# Minibinder mutations against the probable Fe(2+)-trafficking protein

The target is the probable Fe(2+)-trafficking protein: MTATFNPQANTVFCRKYQQDLPKMPHPPFPNKKGQELQETVSEKAWKEWLEQQTMLINENHLSMLDPKAKQFLTEQRDKFLDNEDYERAQGWTPES

The starting binder is: NPLPGESPAEFRRRKARETVLLMVDIFVLELGDEPVDDEDVVPSTLFNLEAFPASARRAGVRRLRRLLAERRARAAQ

Co-folded model of the target and the binder:
């Protein structure tokens, strides 16, 4: 058998929530990075990141022609998934 | 910010469309030069399209498929 497929292995230890949670049914990117995310980030955490990404895009008026937009969002993604938003967001003021 | 004369609902639809399209563009940039099969791209997993109006979802999927096709064509030539 070249691969073991186990339907009950549909959870991952989510790096954001530090607990076993439902796995993304597909990698968010069809590449090695996407596979790594699928194995370390729950579907819940990823969907929350997508909502956070939407807010960041709107609040910062990010443009698809701005090469800094990708870098900024990638950095924010890693911080969000690693729960660094408290430490890195000291200058960031969330909606009160 | 809403455009002049734009209702709140119109504003939300426009922002939703713009957000989805930008997320699609960022996704394609994230792929870099790696080859991609269309079947490996799942829109609902790549960006939380379920949080967006159907018109924005359709626009996003259309743009994604166009960009992937253009990317394949460049890689083939």
């Amino acid at each position: 058998m070249t691969a073991t497929f186990n339907p009950q292995a549909n959870t991952v230890f989510c790096r954001k929530y530090q607990q076993d949670l439902p796995k993304m049914p597909h990698p968010p990117f069809p590449n090695k990075k996407g596979q790594e995310l699928q194995e370390t980030v729950s579907e819940k955490a990823w969907k929350e990141w997508l909502e956070q990404q939407t807010m960041l895009i709107n609040e910062n008026h990010l443009s698809m022609l701005d090469p800094k937009a990708k870098q900024f969002l990638t950095e924010q993604r890693d911080k969000f998934l690693d729960n660094e938003d408290y430490e890195r967001a000291q200058g960031w003021t969330p909606e009160s | 910010n809403p455009l002049p004369g734009e209702s709140p609902a119109e504003f939300r639809r426009r922002k939703a469309r713009e957000t989805v399209l930008l997320m699609v563009d960022i996704f394609v940039l994230e792929l870099g030069d790696e080859p991609v099969d269309d079947e490996d791209v799942v829109p609902s997993t790549l960006f939380n399209l379920e949080a967006f109006p159907a018109s924005a979802r359709r626009a996003g999927v259309r743009r994604l498929r166009r960009l992937l096709a253009e990317r394949r064509a460049r890689a083939a030539q």

All structures and binding effects described here are computed predictions, not measurements.

## Leu22 to His, Glu30 to Tyr

In the starting binder, our first baseline, Leu22 rests on target Ile57, Leu62 and Met64, while Glu30 touches target Phe29 and forms salt bridges with Lys33, Lys70 and Arg77. With His22 and Tyr30 in place, the target is predicted to be engaged about as well as by the baseline, which we keep. The binder shifts, His22 makes little contact, and Tyr30 meets target Phe29 and Thr74. New packing may offset the lost salt bridges.

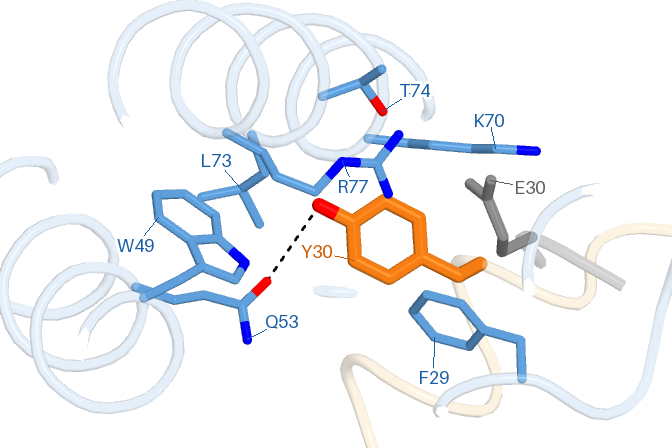
Binder Glu30 to Tyr near target Phe29 and Thr74, with the old side chain gray, the new orange and target residues blue. Each close-up shows one of several predicted models, with close polar atoms joined by dashes; the discussion ignores those that don't recur across predictions.

## Ile26 to Gln, Asn48 to Arg

Binder Ile26 touches target Leu73, and Asn48 touches target Leu50. Consider glutamine and arginine in their places: predicted affinity falls below the baseline's. No reliable pose emerges, so contacts cannot explain the loss.

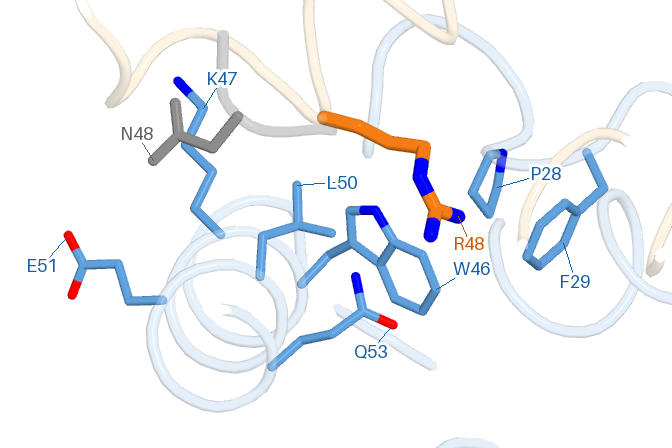
Binder Asn48 to Arg, overlaid on the baseline pose near target Trp46, Lys47 and Leu50.

## Leu22 to Lys

Binder Leu22 covers the hydrophobic target residues Ile57, Leu62 and Met64. The Lys22 mutant is expected to keep roughly the same affinity, so the baseline stands. Lysine retains only the Ile57 contact, but binder Ile26 now reaches that residue too, perhaps compensating.

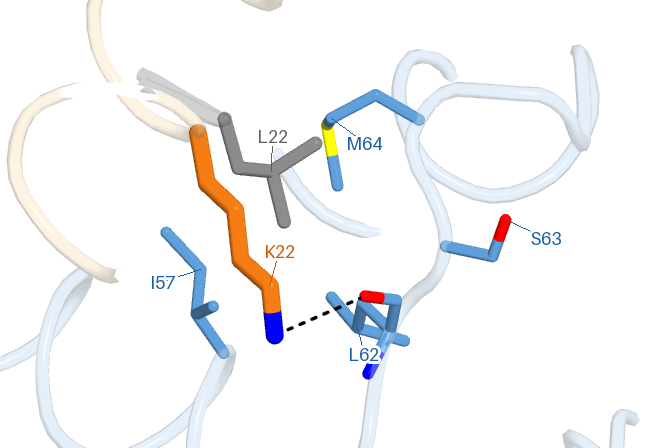
Binder Leu22 to Lys beside target Ile57, Leu62 and Met64.

## Asn48 to Glu

Asn48, on the binder's second helix, lies against target Leu50. Glutamate here probably makes no difference to modelled binding and is not kept. The Leu50 contact survives, which may be all this position supplies in this background.

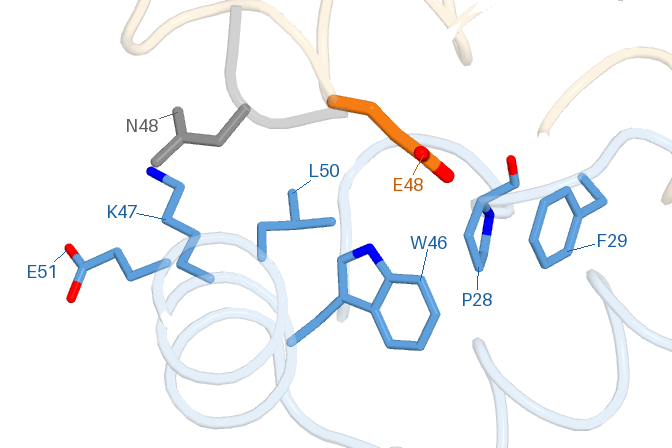
Binder Asn48 to Glu near target Lys47 and Leu50.

## Asp25 to Gly, Arg63 to Lys

Binder Asp25 leans on target Met64, which Arg63, on the binder's third helix, only grazes. On changing them to glycine and lysine, predicted binding stays put, as does the baseline. Gly25 hardly reaches Met64 and Lys63 has no lasting partner, suggesting that neither original contact matters much.

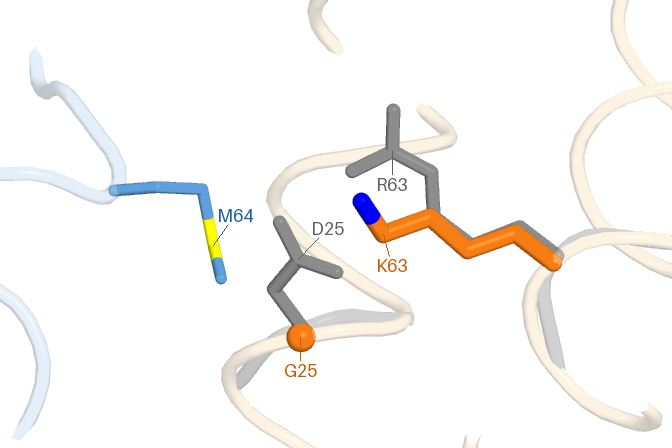
Binder Asp25 to Gly and Arg63 to Lys, with target Met64.

## Leu29 to Tyr, Glu30 to Gln

On the binder's first helix, Leu29 touches target Lys70, one of Glu30's salt-bridge partners. What Tyr29 and Gln30 produce is far tighter predicted binding, and this mutant becomes the baseline. Tyr29 stays on Lys70, while Gln30 lies against target Phe29 and hydrogen-bonds to Thr74 and Arg77. The backbone of binder Leu31 also bonds to target Asn31. A neutral amide may be cheaper to bury than a carboxylate, and a ring may cover lysine better, but the two effects are not separated.

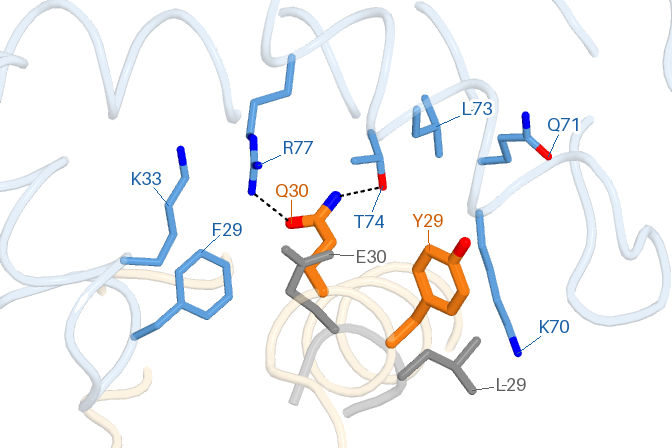
Binder Leu29 to Tyr and Glu30 to Gln among target Phe29, Lys70, Thr74 and Arg77.

## Leu31 to Met, Asn48 to Lys

Binder Leu31 sits on target Phe29 and Pro30, and Asn48 on target Leu50. With Met31 and Lys48 in place, the modelled engagement is far worse than the baseline's. Met31 preserves leucine's contacts, Lys48 leaves Leu50 to bond with the backbone of target Pro28, and binder Asp40 loses target Pro30. Positive charge near target Lys47 could be unfavorable, though either mutation may be responsible.

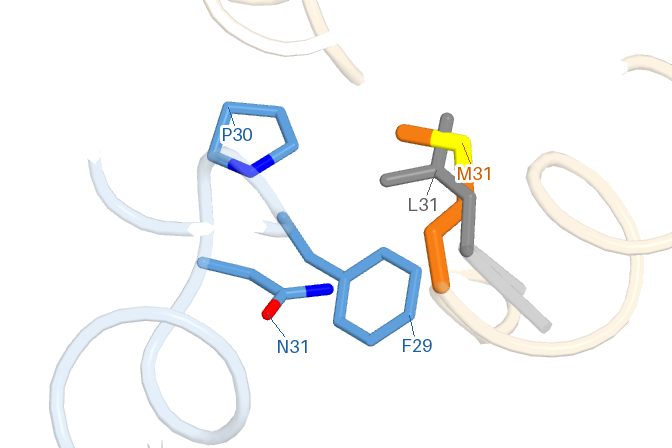
Binder Leu31 to Met beside target Phe29, Pro30 and Asn31.

## Thr19 to Met, Ile26 to Trp

Binder Thr19 brushes target Thr54, Ile57 and Asn58, while Ile26 contacts target Leu73. Consider the bulkier Met19 and Trp26: computed affinity drops sharply. Met19 meets Thr54, and Trp26 spreads across target Ile57, Leu62, Met64, Leu73 and their neighbors. Binder Leu22 and Met23 lose contacts on that same patch, so the indole may be crowding them out.

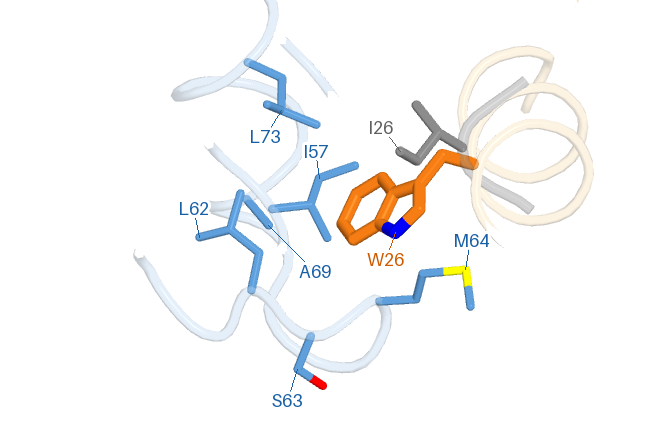
Binder Ile26 to Trp near target Ile57, Met64 and Leu73, with the baseline overlaid on the new pose.

## Phe27 to Leu, Leu31 to Glu

Binder Phe27 and Leu31 share target Phe29, and Leu31 also holds target Pro30 and Asn31. The mutant with Leu27 and Glu31 is expected to lose affinity. Leu27 still reaches Phe29, but Glu31 finds no stable partner and the binder shifts. A carboxylate plausibly suits this nonpolar stretch of loop poorly.

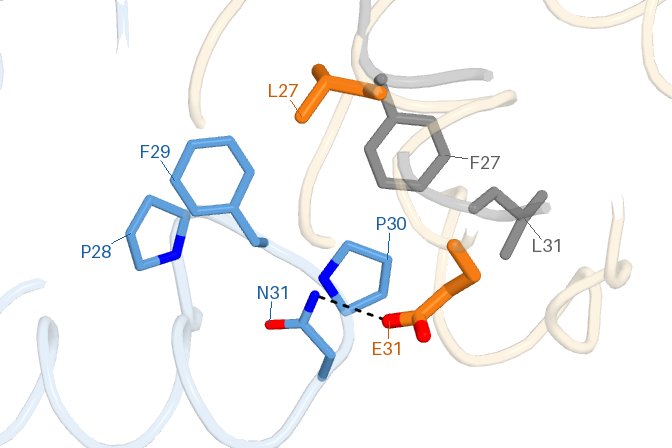
Binder Phe27 to Leu and Leu31 to Glu near target Phe29 and Pro30, with the baseline overlaid on the new pose.

## Leu22 to Lys, Ile26 to Phe

Binder Leu22 contacts target Ile57 and Leu62 through Met64, while Ile26 contacts target Leu73. Lys22 with Phe26 probably improves binding, as modelled, and both enter the baseline. Phe26 fits against target Gln53, Lys70 and Leu73, and Lys22 keeps Ile57 while bonding to the Leu62 backbone. Lys22 alone is neutral in the starting binder, so the ring is the likelier contributor, although the background differs.

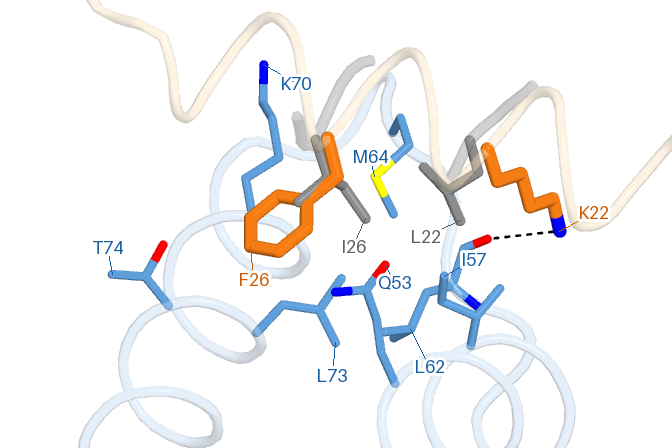
Binder Leu22 to Lys and Ile26 to Phe among target Gln53, Ile57, Leu62 and Leu73.

## Gln30 to Ile, Phe47 to Tyr

Binder Gln30 touches target Phe29 and bonds to Arg77; Phe47 nestles among target Met24, Pro25, His26, Glu43 and Trp46. On introducing Ile30 and Tyr47, predicted binding goes down steeply. Tyr47 gains a hydrogen bond to target Glu43, but the Ile30 side chain cannot bond to Arg77. That loss may dominate, though a cost from tyrosine is not excluded.

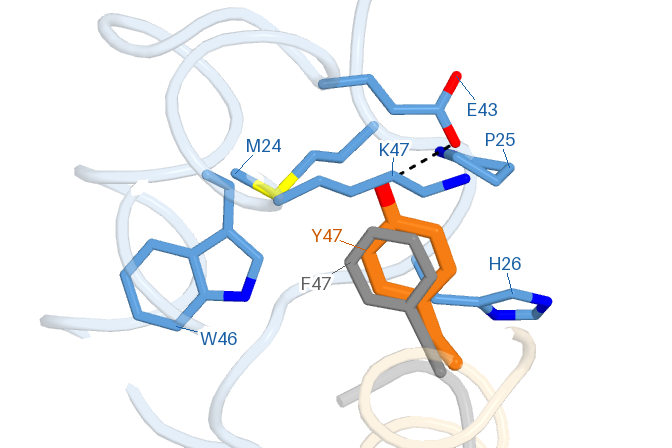
Binder Phe47 to Tyr among target Met24, Pro25, His26 and Glu43.

## Phe27 to Met, Asn48 to Leu

Binder Phe27 touches target Phe29, and in this baseline Asn48 hydrogen-bonds to target Trp46 and the Pro28 backbone. What Met27 and Leu48 produce is far weaker computed binding. Met27 keeps Phe29, while Leu48 simply rests on target Leu50. Losing the amide's bonds, the aromatic pairing, or both could explain this.

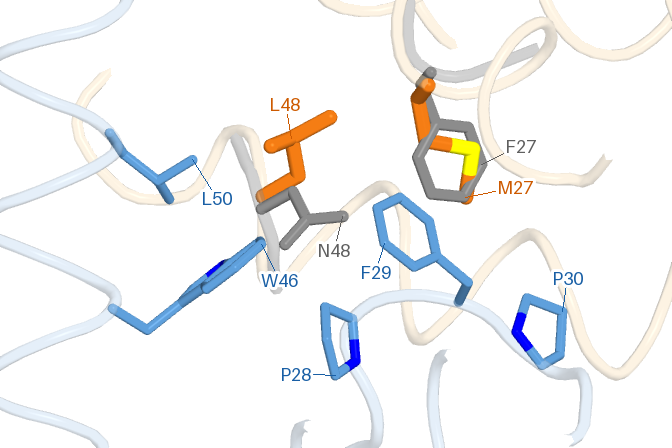
Binder Phe27 to Met and Asn48 to Leu near target Pro28, Phe29, Trp46 and Leu50.

## Val41 to Ala

Val41, on the binder's second helix, lies against target Pro30. With alanine in place, the target is predicted to be engaged less well than by the baseline. Ala41 loses Pro30 and only skims target His26. Binder Val42 takes over the proline contact, apparently without making up for the missing methyl groups.

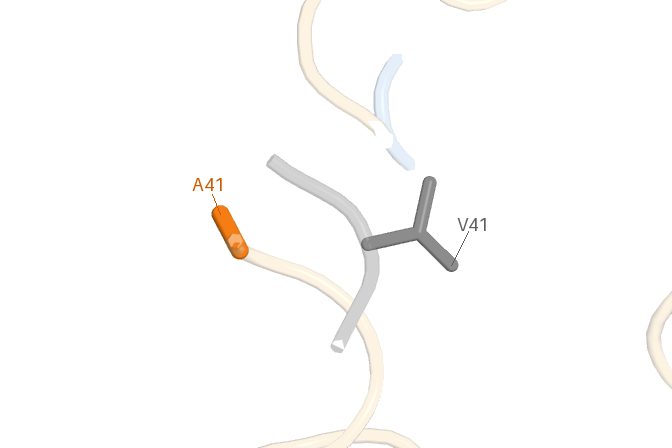
Binder Val41 to Ala, with the baseline overlaid on the new pose and no target residue near enough to draw.

## Pro43 to Glu

Binder Pro43 scarcely reaches target His26. Consider glutamate here: predicted affinity rises, and the mutant becomes the baseline. The new side chain lies against His26 and hydrogen-bonds to it, and the backbone of binder Leu31 regains its bond to target Asn31. The histidine contact is the likely cause, though removing proline may also relax the helix.

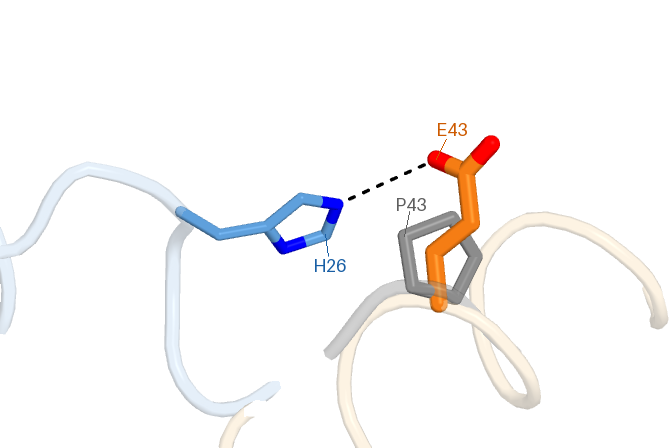
Binder Pro43 to Glu beside target His26.

## Gln30 to Ser, Glu34 to Asn

Binder Gln30 spans target Phe29 and Arg77, while Glu34, in a binder loop, touches target Asn31. The mutant with Ser30 and Asn34 is expected to lose much affinity. Ser30 loses the Arg77 bond and only grazes Phe29, and Asn34 makes no persistent contact. Both side chains may simply be too short.

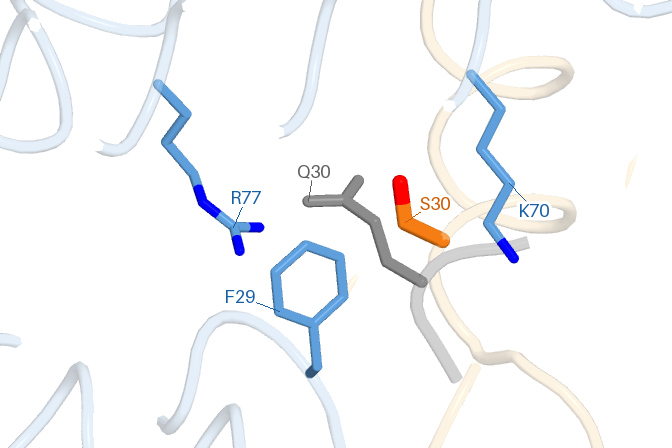
Binder Gln30 to Ser near target Phe29, Lys70 and Arg77.

## Tyr29 to Leu, Glu34 to Leu

Binder Tyr29 covers target Lys70, and Glu34 meets target Asn31. Leucine at both positions probably impairs modelled binding. Leu29 still touches Lys70, whereas Leu34 lets go of the target. Either the smaller surface against lysine or the lost loop contact could account for the decline.

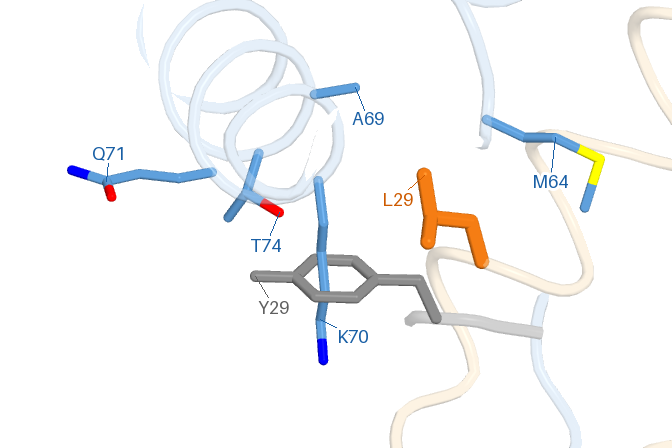
Binder Tyr29 to Leu near target Ala69, Lys70 and Gln71.

## Gln30 to Tyr

Binder Gln30, the partner of target Phe29 and Arg77, now changes alone. On replacing it with tyrosine, predicted binding falls far below the baseline's. Tyr30 keeps Phe29 and makes a backbone bond to target Asn31, but the Arg77 bond disappears, as does the bond from binder Glu43 to target His26. Packing apparently cannot replace glutamine's well-placed amide.

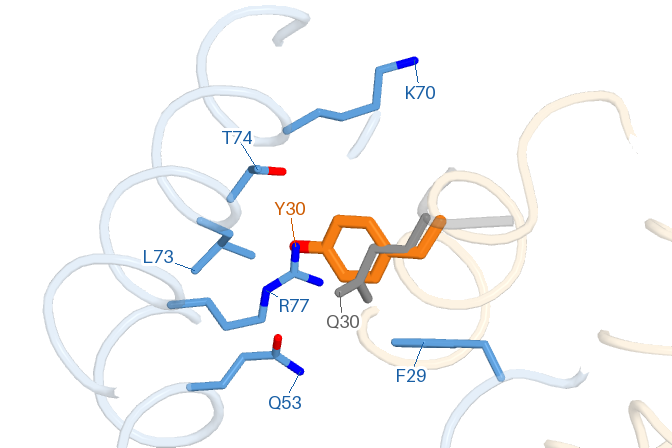
Binder Gln30 to Tyr among target Phe29, Lys70, Thr74 and Arg77.

## What this target wants from a binder

The best design carries Lys22, Phe26, Tyr29, Gln30 and Glu43, and is predicted to bind far better than the start, with a confidently modelled interface: NPLPGESPAEFRRRKARETVLKMVDFFVYQLGDEPVDDEDVVESTLFNLEAFPASARRAGVRRLRRLLAERRARAAQ

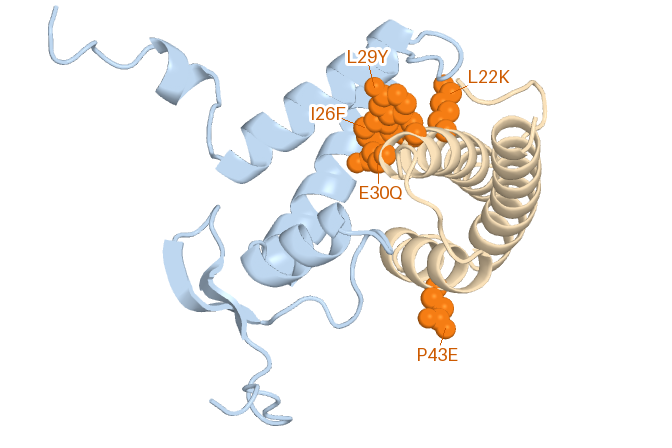
The final complex, with the target pale blue, the binder pale orange and side chains that differ from the start as orange spheres.

On the binder's first helix, the predictions most clearly favor glutamine at 30, lying on target Phe29 and bonding to Arg77. From paired mutations, they also favor phenylalanine at 26 against target Leu73, tyrosine at 29 over target Lys70, and hydrophobic Phe27 and Leu31 around target Phe29. Binder positions 22 and 25 appear more tolerant.

On the second helix, they favor valine at 41 against target Pro30 and glutamate at 43 bonding to target His26. Binder Phe47 covers target Met24 through His26, and the small amide of Asn48 links target Trp46 and the Pro28 backbone.

The predictions argue directly against tyrosine in place of binder Gln30 and against trimming Val41 to alanine. Less certainly, since these mutations come in pairs, they disfavor serine or isoleucine at 30, glutamine or tryptophan at 26, glutamate at 31, replacement of Glu34, and a basic residue or leucine at 48.